Client: Which surface does my minibinder cover on this AraC-family transcriptional regulator from Burkholderiaceae?

Target: MKHLDGNISLADVARECGLSRGFFLKAFHQTTGLPPHRWLITQRIERAKEYMHNPHMPLSIISQVCGFADQSHFTRTFTRMTGVSPGQWRAKNL

Starting binder: DDVRFNLSPNQLRRYRKLIAKLRRKIARARRRSAAAGPGNRRARRRLRRFLSKVAAAAIMFLIRVQNGDDNEDDDDELIESQLA

Predicted starting complex, target first:
């Protein structure tokens, strides 16, 4: 059996601490100010912004490496979070 | 749950050390609460508050590591700060 790899979920952390998942998720919200799903989306959007500093990296590739199901979902989510489309954001911040 | 952290081998080593320390502190706190008796509401509230601080420490560690904080010397200070 392999040792635990470096990909660790919140459920893994809760289990290793001997805490219920629900207790740990409440602590997550209290610590970060966000539920886990929203926090994950925020992290993905921030990572996408970092990739956008490379003007030659297609938005389709950025959406894929940031863990979005497809570019359409990425565009909708990015626009909701930042107020502008990914293309507009990149043009504004290059 | 769905939130995941991708740790390098060195970050994973630091994570394992932190978890081992937190598990020892949790075990001590649970024994103290058990010694106070099952009907002791104050002891149960203290334990619950302590466990919340433990969870916060683990969460803050993972967030710092994901943000590229490679300063291992701060790991113990993080634990002490959260558990104070």
């Amino acid at each position: 059996m392999k040792h635990l790899d470096g990909n660790i979920s919140l459920a893994d952390v809760a289990r290793e601490c001997g805490l219920s998942r629900g207790f740990f998720l409440k602590a997550f919200h209290q610590t970060t100010g966000l539920p886990p799903h929203r926090w994950l989306i925020t992290q993905r959007i921030e990572r996408a912004k970092e990739y956008m500093h490379n003007p030659h990296m297609p938005l389709s590739i950025i959406s894929q490496v940031c863990g979005f199901a497809d570019q359409s979902h990425f565009t909708r989510t990015f626009t909701r979070m930042t107020g502008v489309s990914p293309g507009q954001w990149r043009a504004k911040n290059l | 749950d769905d939130v995941r952290f991708n740790l390098s081998p060195n970050q994973l080593r630091r994570y394992r050390k932190l978890i081992a320390k937190l598990r020892r502190k949790i075990a001590r706190a649970r024994r103290r609460s058990a010694a106070a008796g099952p009907g002791n509401r104050r002891a149960r509230r203290r334990l619950r508050r302590f466990l919340s601080k433990v969870a916060a420490a683990a969460i803050m560690f993972l967030i710092r590591v994901q943000n590229g904080d490679d300063n291992e010397d701060d790991d113990d200070e993080l634990i002490e700060s959260q558990l104070a």

Consultant: A short binder strand pairs with a target strand, while two binder helices cover a largely hydrophobic surface on the neighbouring target helices. All structures and outcomes here are computed, with no experiment behind them. Each round edits the reference, meaning the best binder so far.

Client: How does Arg4Glu+Ala55Gln+Ala56Asn change affinity for the target?

Consultant: It is predicted to lower it. On the binder's strand, Glu4 loses arginine's hydrogen bond to target Asn7. In the second helix, Gln55 brings a polar group against target Phe24, while position 56 stays marginal. Either of the first two edits could be responsible.

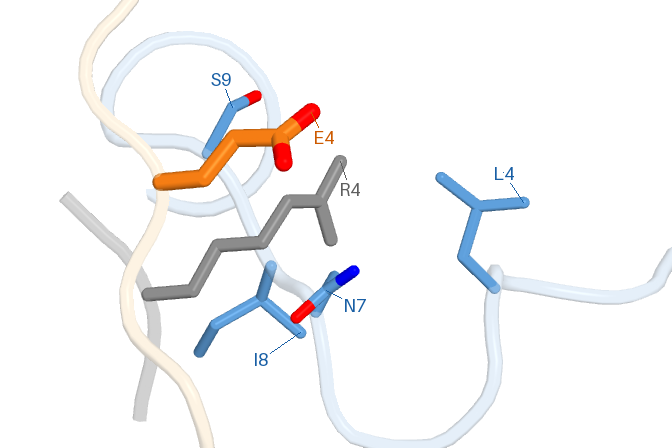
Arg4Glu beside target Asn7 and Ser9, with the old side chain gray, the new one orange and target residues blue. Throughout, dashed lines are the polar contacts of just the one model drawn; a bond that most other predictions lack is treated as absent in the text.

Client: What happens to affinity when Ser52Gln is introduced?

Consultant: Predicted affinity holds steady. In the second helix, serine only grazes target Phe23, whereas glutamine rests against it, apparently to little benefit. The reference stays.

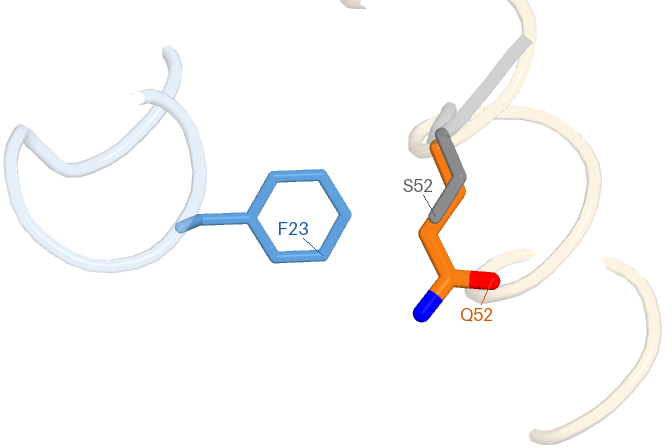
Ser52Gln beside target Phe23.

Client: Would Asp1Glu make binding worse or better?

Consultant: Neither, in the prediction. The binder's first residue trades glancing contacts for a hydrogen bond to target His37, perhaps worth little at a flexible chain end. The edit is dropped.

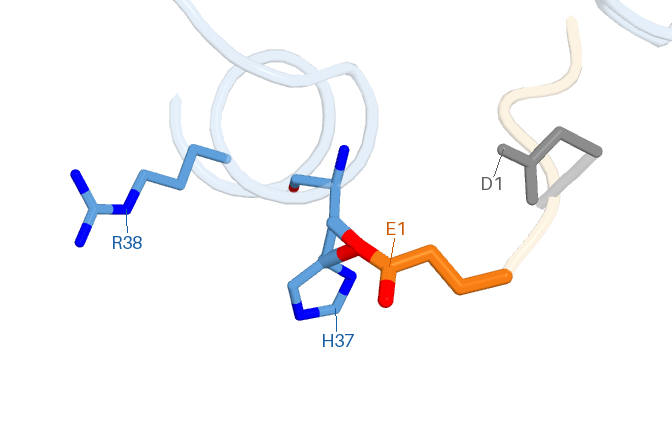
Asp1Glu near target His37 and Arg38, with the old binder laid onto the new pose.

Client: How's binding affected by Arg42Ser+Gln66Tyr+Glu72Asp?

Consultant: Positively, as modelled, and all three edits enter the reference. In the binder's second helix, Gln66 hardly reaches target Trp39 and Gln43, but tyrosine lies against both and against target Leu40. An aromatic ring suits that mostly hydrophobic patch. Binder positions 42 and 72 make no lasting contact, although their effects cannot be separated from tyrosine's.

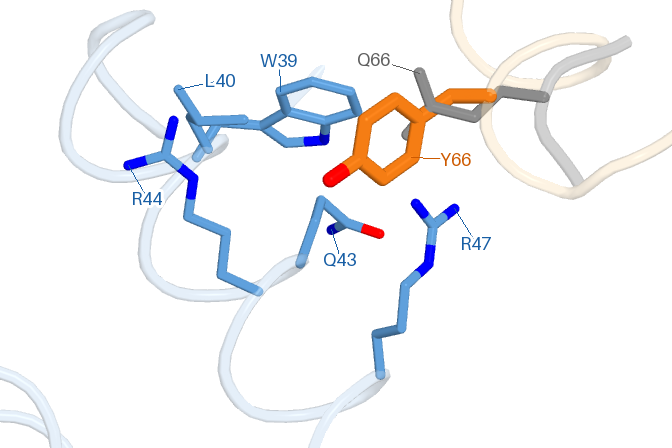
Gln66Tyr beside target Trp39, Leu40 and Gln43.

Client: How does Leu7His+Tyr15Asp+Ile59Asn change affinity?

Consultant: Predicted affinity drops sharply. In the reference, binder Leu7 and Tyr15 cover target Ile8, and binder Ile59 sits among target Phe24, Ala27, Phe28 and Thr31. The variant cannot be placed reliably, so its contacts are unknown, but losing so much hydrophobic surface is a plausible cause.

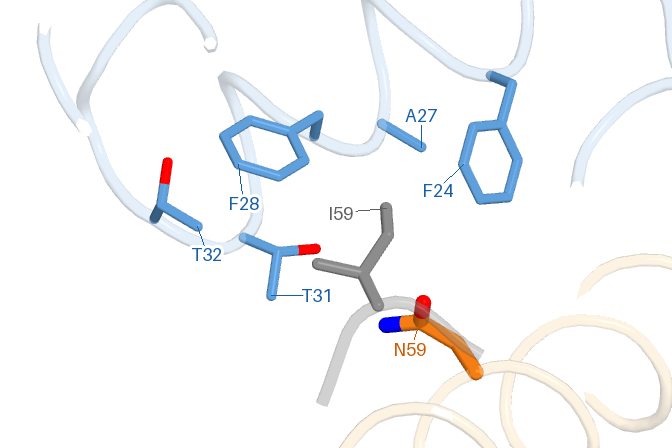
Ile59Asn near target Phe24, Ala27, Phe28 and Thr31, with the variant laid onto the earlier pose.

Client: What happens with Ala56Gln+Ala58Lys+Ile59Thr?

Consultant: Computed affinity falls steeply. Along the binder's second helix, Gln56 gains a hydrogen bond to target Gln30, and Lys58 bonds to the target backbone. However, Thr59 loses isoleucine's contact with target Phe24 and Ala27, and lysine puts a charge near hydrophobic side chains. The new bonds seemingly cannot compensate.

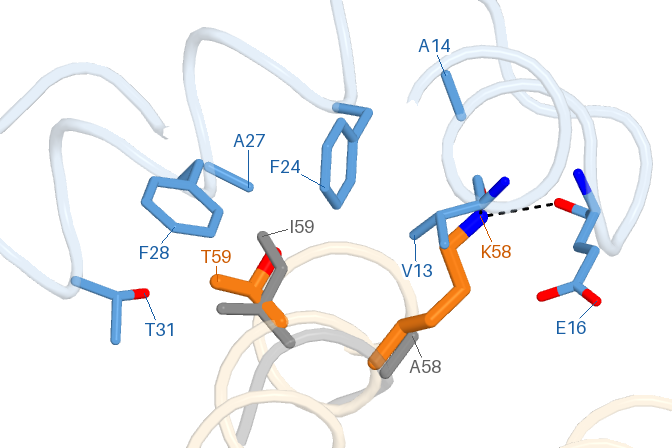
Ile59Thr and Ala58Lys among target Val13, Glu16, Phe24 and Phe28.

Client: Hypothetically, would Met60Gln make binding worse or better?

Consultant: Better, by prediction, so it joins the reference. Both side chains lean from the second helix onto target Thr31, and elsewhere binder Val3 gains contact with target Leu40. A polar group may suit this spot, but the contacts offer no clear explanation.

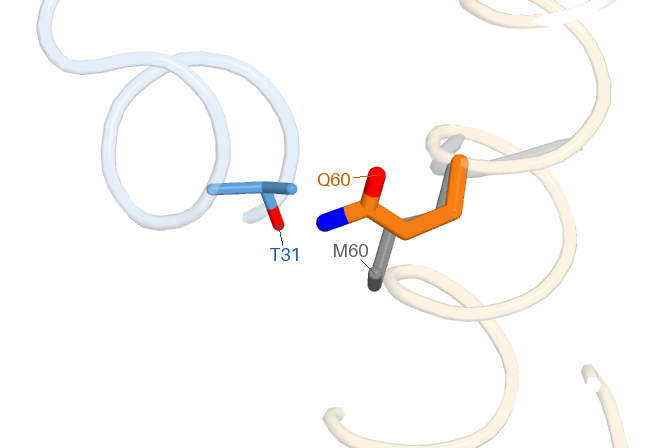
Met60Gln beside target Thr31.

Client: How's binding affected by Arg4Lys+Arg16Lys+Leu51Phe?

Consultant: Negatively, the prediction says. Binder Lys4 loses hydrogen bonding to target Asn7, while position 16 has little contact to lose. In the second helix, leucine touches target Leu19 and Phe23, but Phe51 keeps only the former, suggesting a poorer fit.

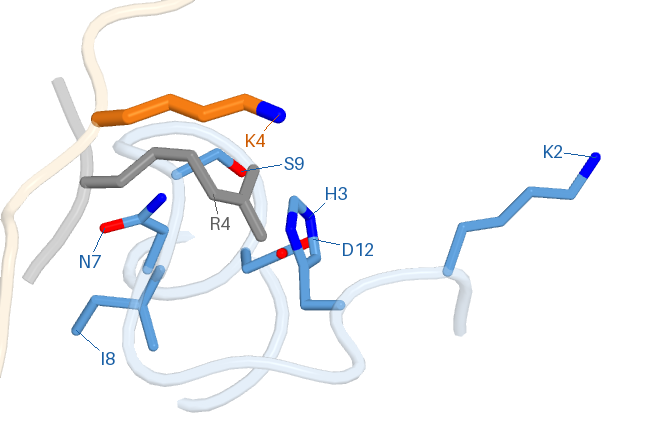
Arg4Lys beside target Asn7, Ile8 and Ser9.

Client: How does Leu7Phe+Arg48Tyr+Leu51Asp change affinity?

Consultant: It is expected to lower it greatly. In the loop after the binder's strand, Phe7 keeps the backbone bond to target Gly6 but loses the packing there. Binder Tyr48 still meets target Phe23. Binder Asp51 puts a carboxylate against target Leu19 and Phe23, where shedding water is probably costly.

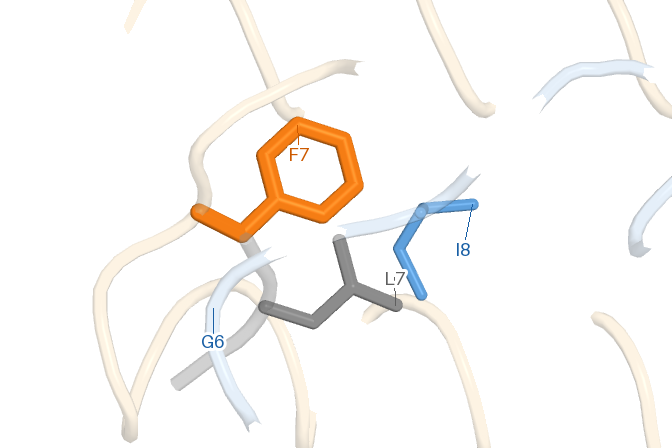
Leu7Phe beside target Gly6 and Ile8.

Client: What happens when Arg30Met+Leu51Glu+Ser52Gln is introduced?

Consultant: Modelled affinity falls. In the binder's first helix, Met30 cannot replace arginine's hydrogen bond to the backbone of target Gly18. Binder Glu51 again sets a charge against target Leu19 and Phe23. Ser52Gln alone is neutral in the starting binder, which points toward the other two.

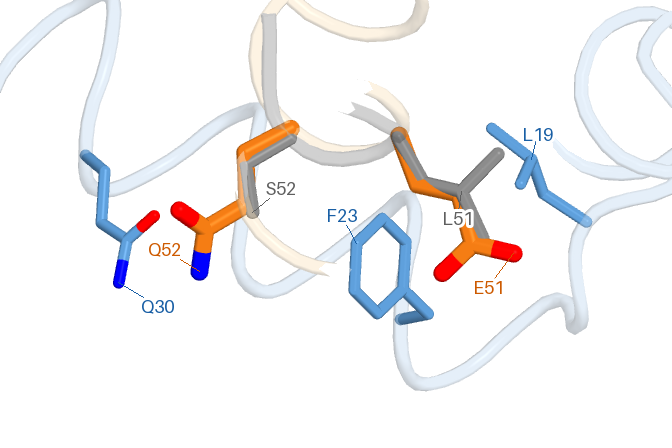
Leu51Glu and Ser52Gln near target Leu19, Phe23 and Gln30.

Client: Would Arg4Lys alone make binding worse or better?

Consultant: Neither, as computed, and the reference keeps arginine. Lysine gives up hydrogen bonding to target Asn7 but still lies along target Asn7 and Ser9. That bonding looks dispensable, so the earlier loss with Arg4Lys more likely involves its companion edits.

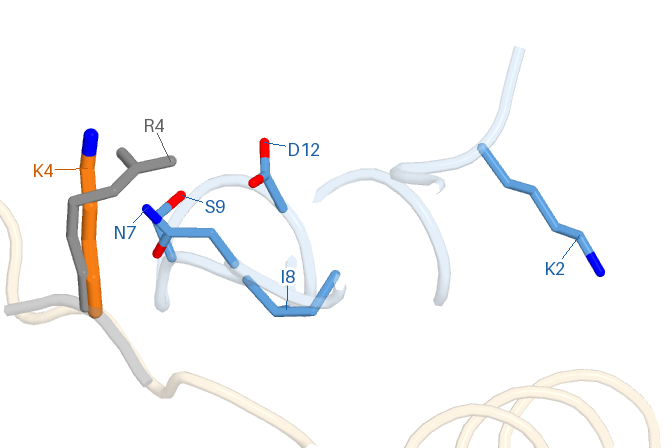
Arg4Lys near target Asn7, Ser9 and Asp12.

Client: How's binding affected by Tyr15Leu+Arg16Tyr+Tyr66Asp?

Consultant: Very negatively, in the prediction. In the binder's first helix, Leu15 keeps target Ile8 but loses target Val13 and Glu16, while position 16 remains peripheral. Binder Asp66 forms a salt bridge with target Arg47 but abandons target Trp39, Leu40 and Gln43. A charge pair seems a poor substitute for the rings.

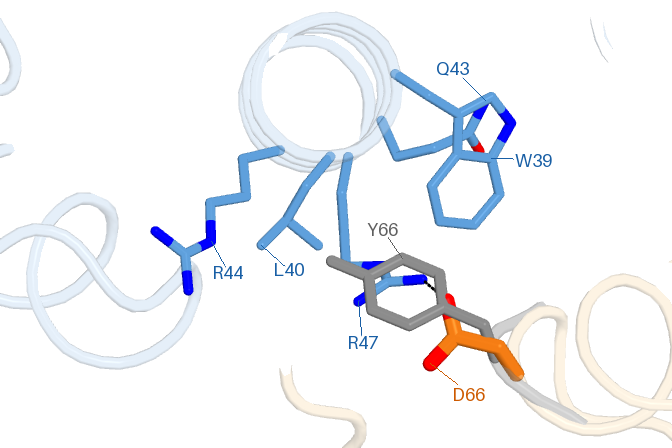
Tyr66Asp beside target Trp39, Leu40, Gln43 and Arg47.

Client: How does Ile19Asn change affinity?

Consultant: It lowers predicted affinity a great deal. This first-helix isoleucine rests on target Glu16. Asparagine hydrogen-bonds to that glutamate and reaches target Cys17, but binder Tyr15 loses its own bond and packing with the glutamate. Isoleucine may provide nonpolar support that keeps its neighbours in place.

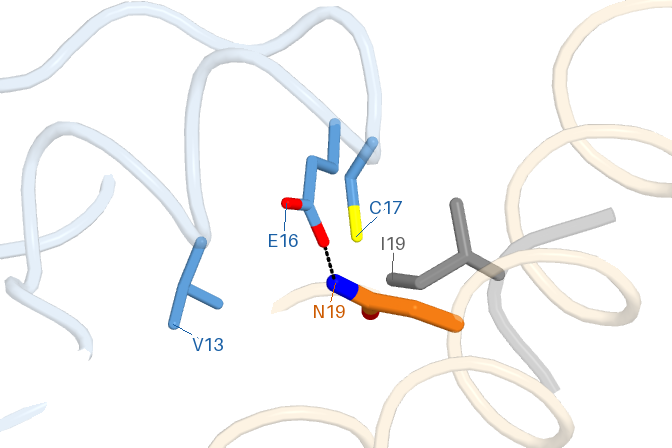
Ile19Asn beside target Val13, Glu16 and Cys17.

Client: What happens with Leu7Glu+Ala58Thr+Leu62Phe?

Consultant: Expected affinity falls a long way. Binder Glu7 loses both the backbone bond to target Gly6 and the contact with target Ile8, which may loosen the strand pairing. In the second helix, Thr58 stays on target Phe24, and Phe62 reaches target Leu10 as well as Val13. Their extra bulk could also matter.

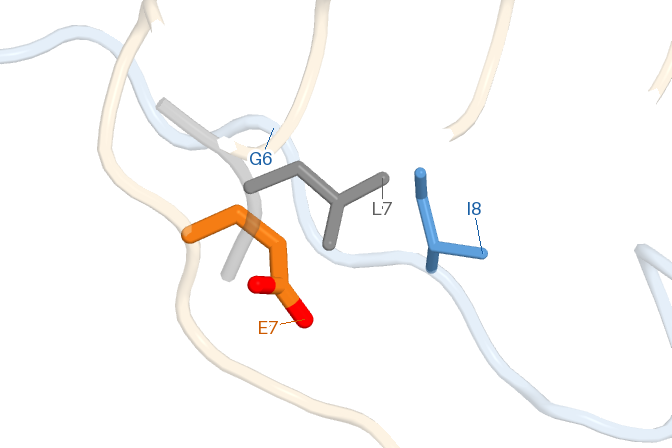
Leu7Glu beside target Gly6 and Ile8.

Client: Would Arg48Met make binding worse or better?

Consultant: Worse, as modelled. This second-helix arginine lies against target Phe23, close to the like charge of target Lys26. Methionine removes that charge but only skims the ring, suggesting that the packing outweighs any repulsion.

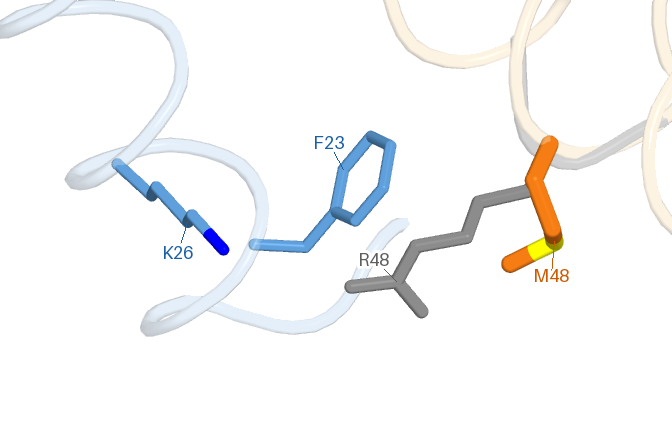
Arg48Met beside target Phe23 and Lys26.

Client: How's binding affected by Leu12Ala?

Consultant: It isn't, really, in the prediction. Leucine in the first helix touches target Gly6, and alanine scarcely does, so that contact appears to count for little. The reference is unchanged.

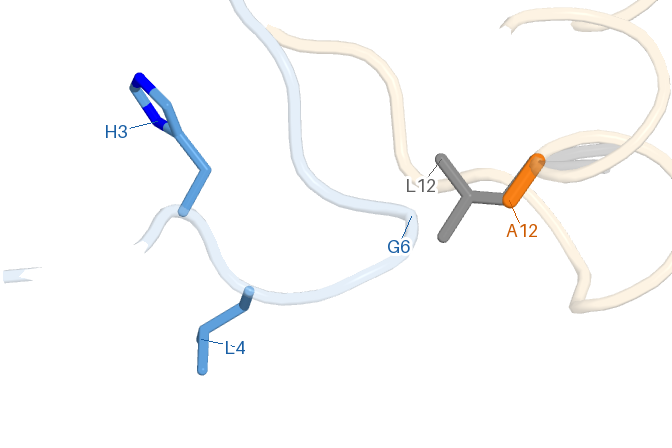
Leu12Ala near target His3, Leu4 and Gly6.

Client: How does Phe5Tyr+Leu12Phe+Arg16Ile change affinity?

Consultant: Computed affinity is much lower. Binder Tyr5 keeps the strand pairing and contact with target Trp39 but loses target Leu10, perhaps because its hydroxyl fits poorly there. Binder Phe12 stays on target Gly6, Ile16 makes no lasting contact, and binder Tyr15 lets go of target Glu16. No single edit can be blamed.

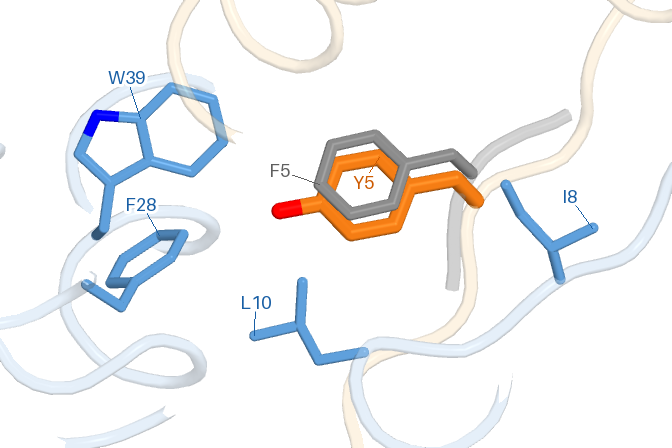
Phe5Tyr among target Ile8, Leu10, Phe28 and Trp39.

Client: What happens when Tyr15Trp+Arg30Tyr+Ile59Val is introduced?

Consultant: Predicted affinity falls heavily. Binder Trp15 still bonds to target Glu16 but loses target Ile8, and binder Tyr30 loses the bond to target Gly18. Binder Val59 keeps isoleucine's partners with a smaller side chain. The losses may add up.

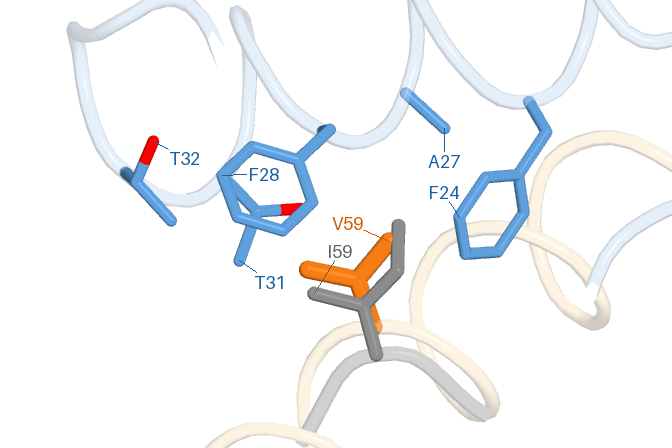
Ile59Val among target Phe24, Ala27, Phe28 and Thr31.

Client: Which design comes out best overall?

Consultant: The one carrying Arg42Ser+Met60Gln+Gln66Tyr+Glu72Asp. It is predicted to bind far better than the start, with a confidently modelled interface.

Final binder: DDVRFNLSPNQLRRYRKLIAKLRRKIARARRRSAAAGPGNRSARRRLRRFLSKVAAAAIQFLIRVYNGDDNDDDDDELIESQLA

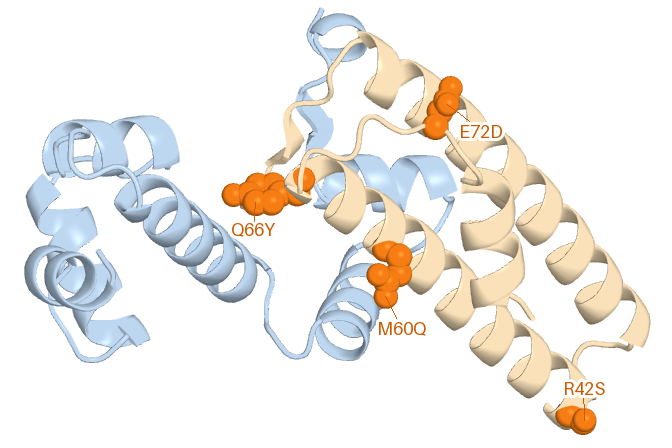
The final complex, with the target pale blue, the binder pale orange and side chains that differ from the start as orange spheres.

Client: So what does this target want from a binder?

Consultant: The predictions favor backbone pairing along target Gly6 to Leu10, supported by hydrophobic Val3, Phe5 and Leu7 on the binder. In the binder's first helix, they favor Tyr15 and nonpolar Ile19 over target Glu16, with Arg30 bonding to the target backbone. In its second helix, they favor Arg48 and Leu51 on target Phe23, Ile59 against target Phe24 and Phe28, polar Gln60 by target Thr31, and aromatic Tyr66 on target Trp39 and Leu40. Single edits support the choices at binder positions 19, 48 and 60; the rest are inferred from contacts and combined edits.

Binder positions 1, 12 and 52 tolerate the single edits tried, and position 4 accepts lysine. The predictions argue against trading hydrophobic packing for charged or polar groups at binder positions 7, 15, 19, 51, 59 and 66, even for a new hydrogen bond or salt bridge, and more tentatively against enlarging the binder's Ala55 and Ala58.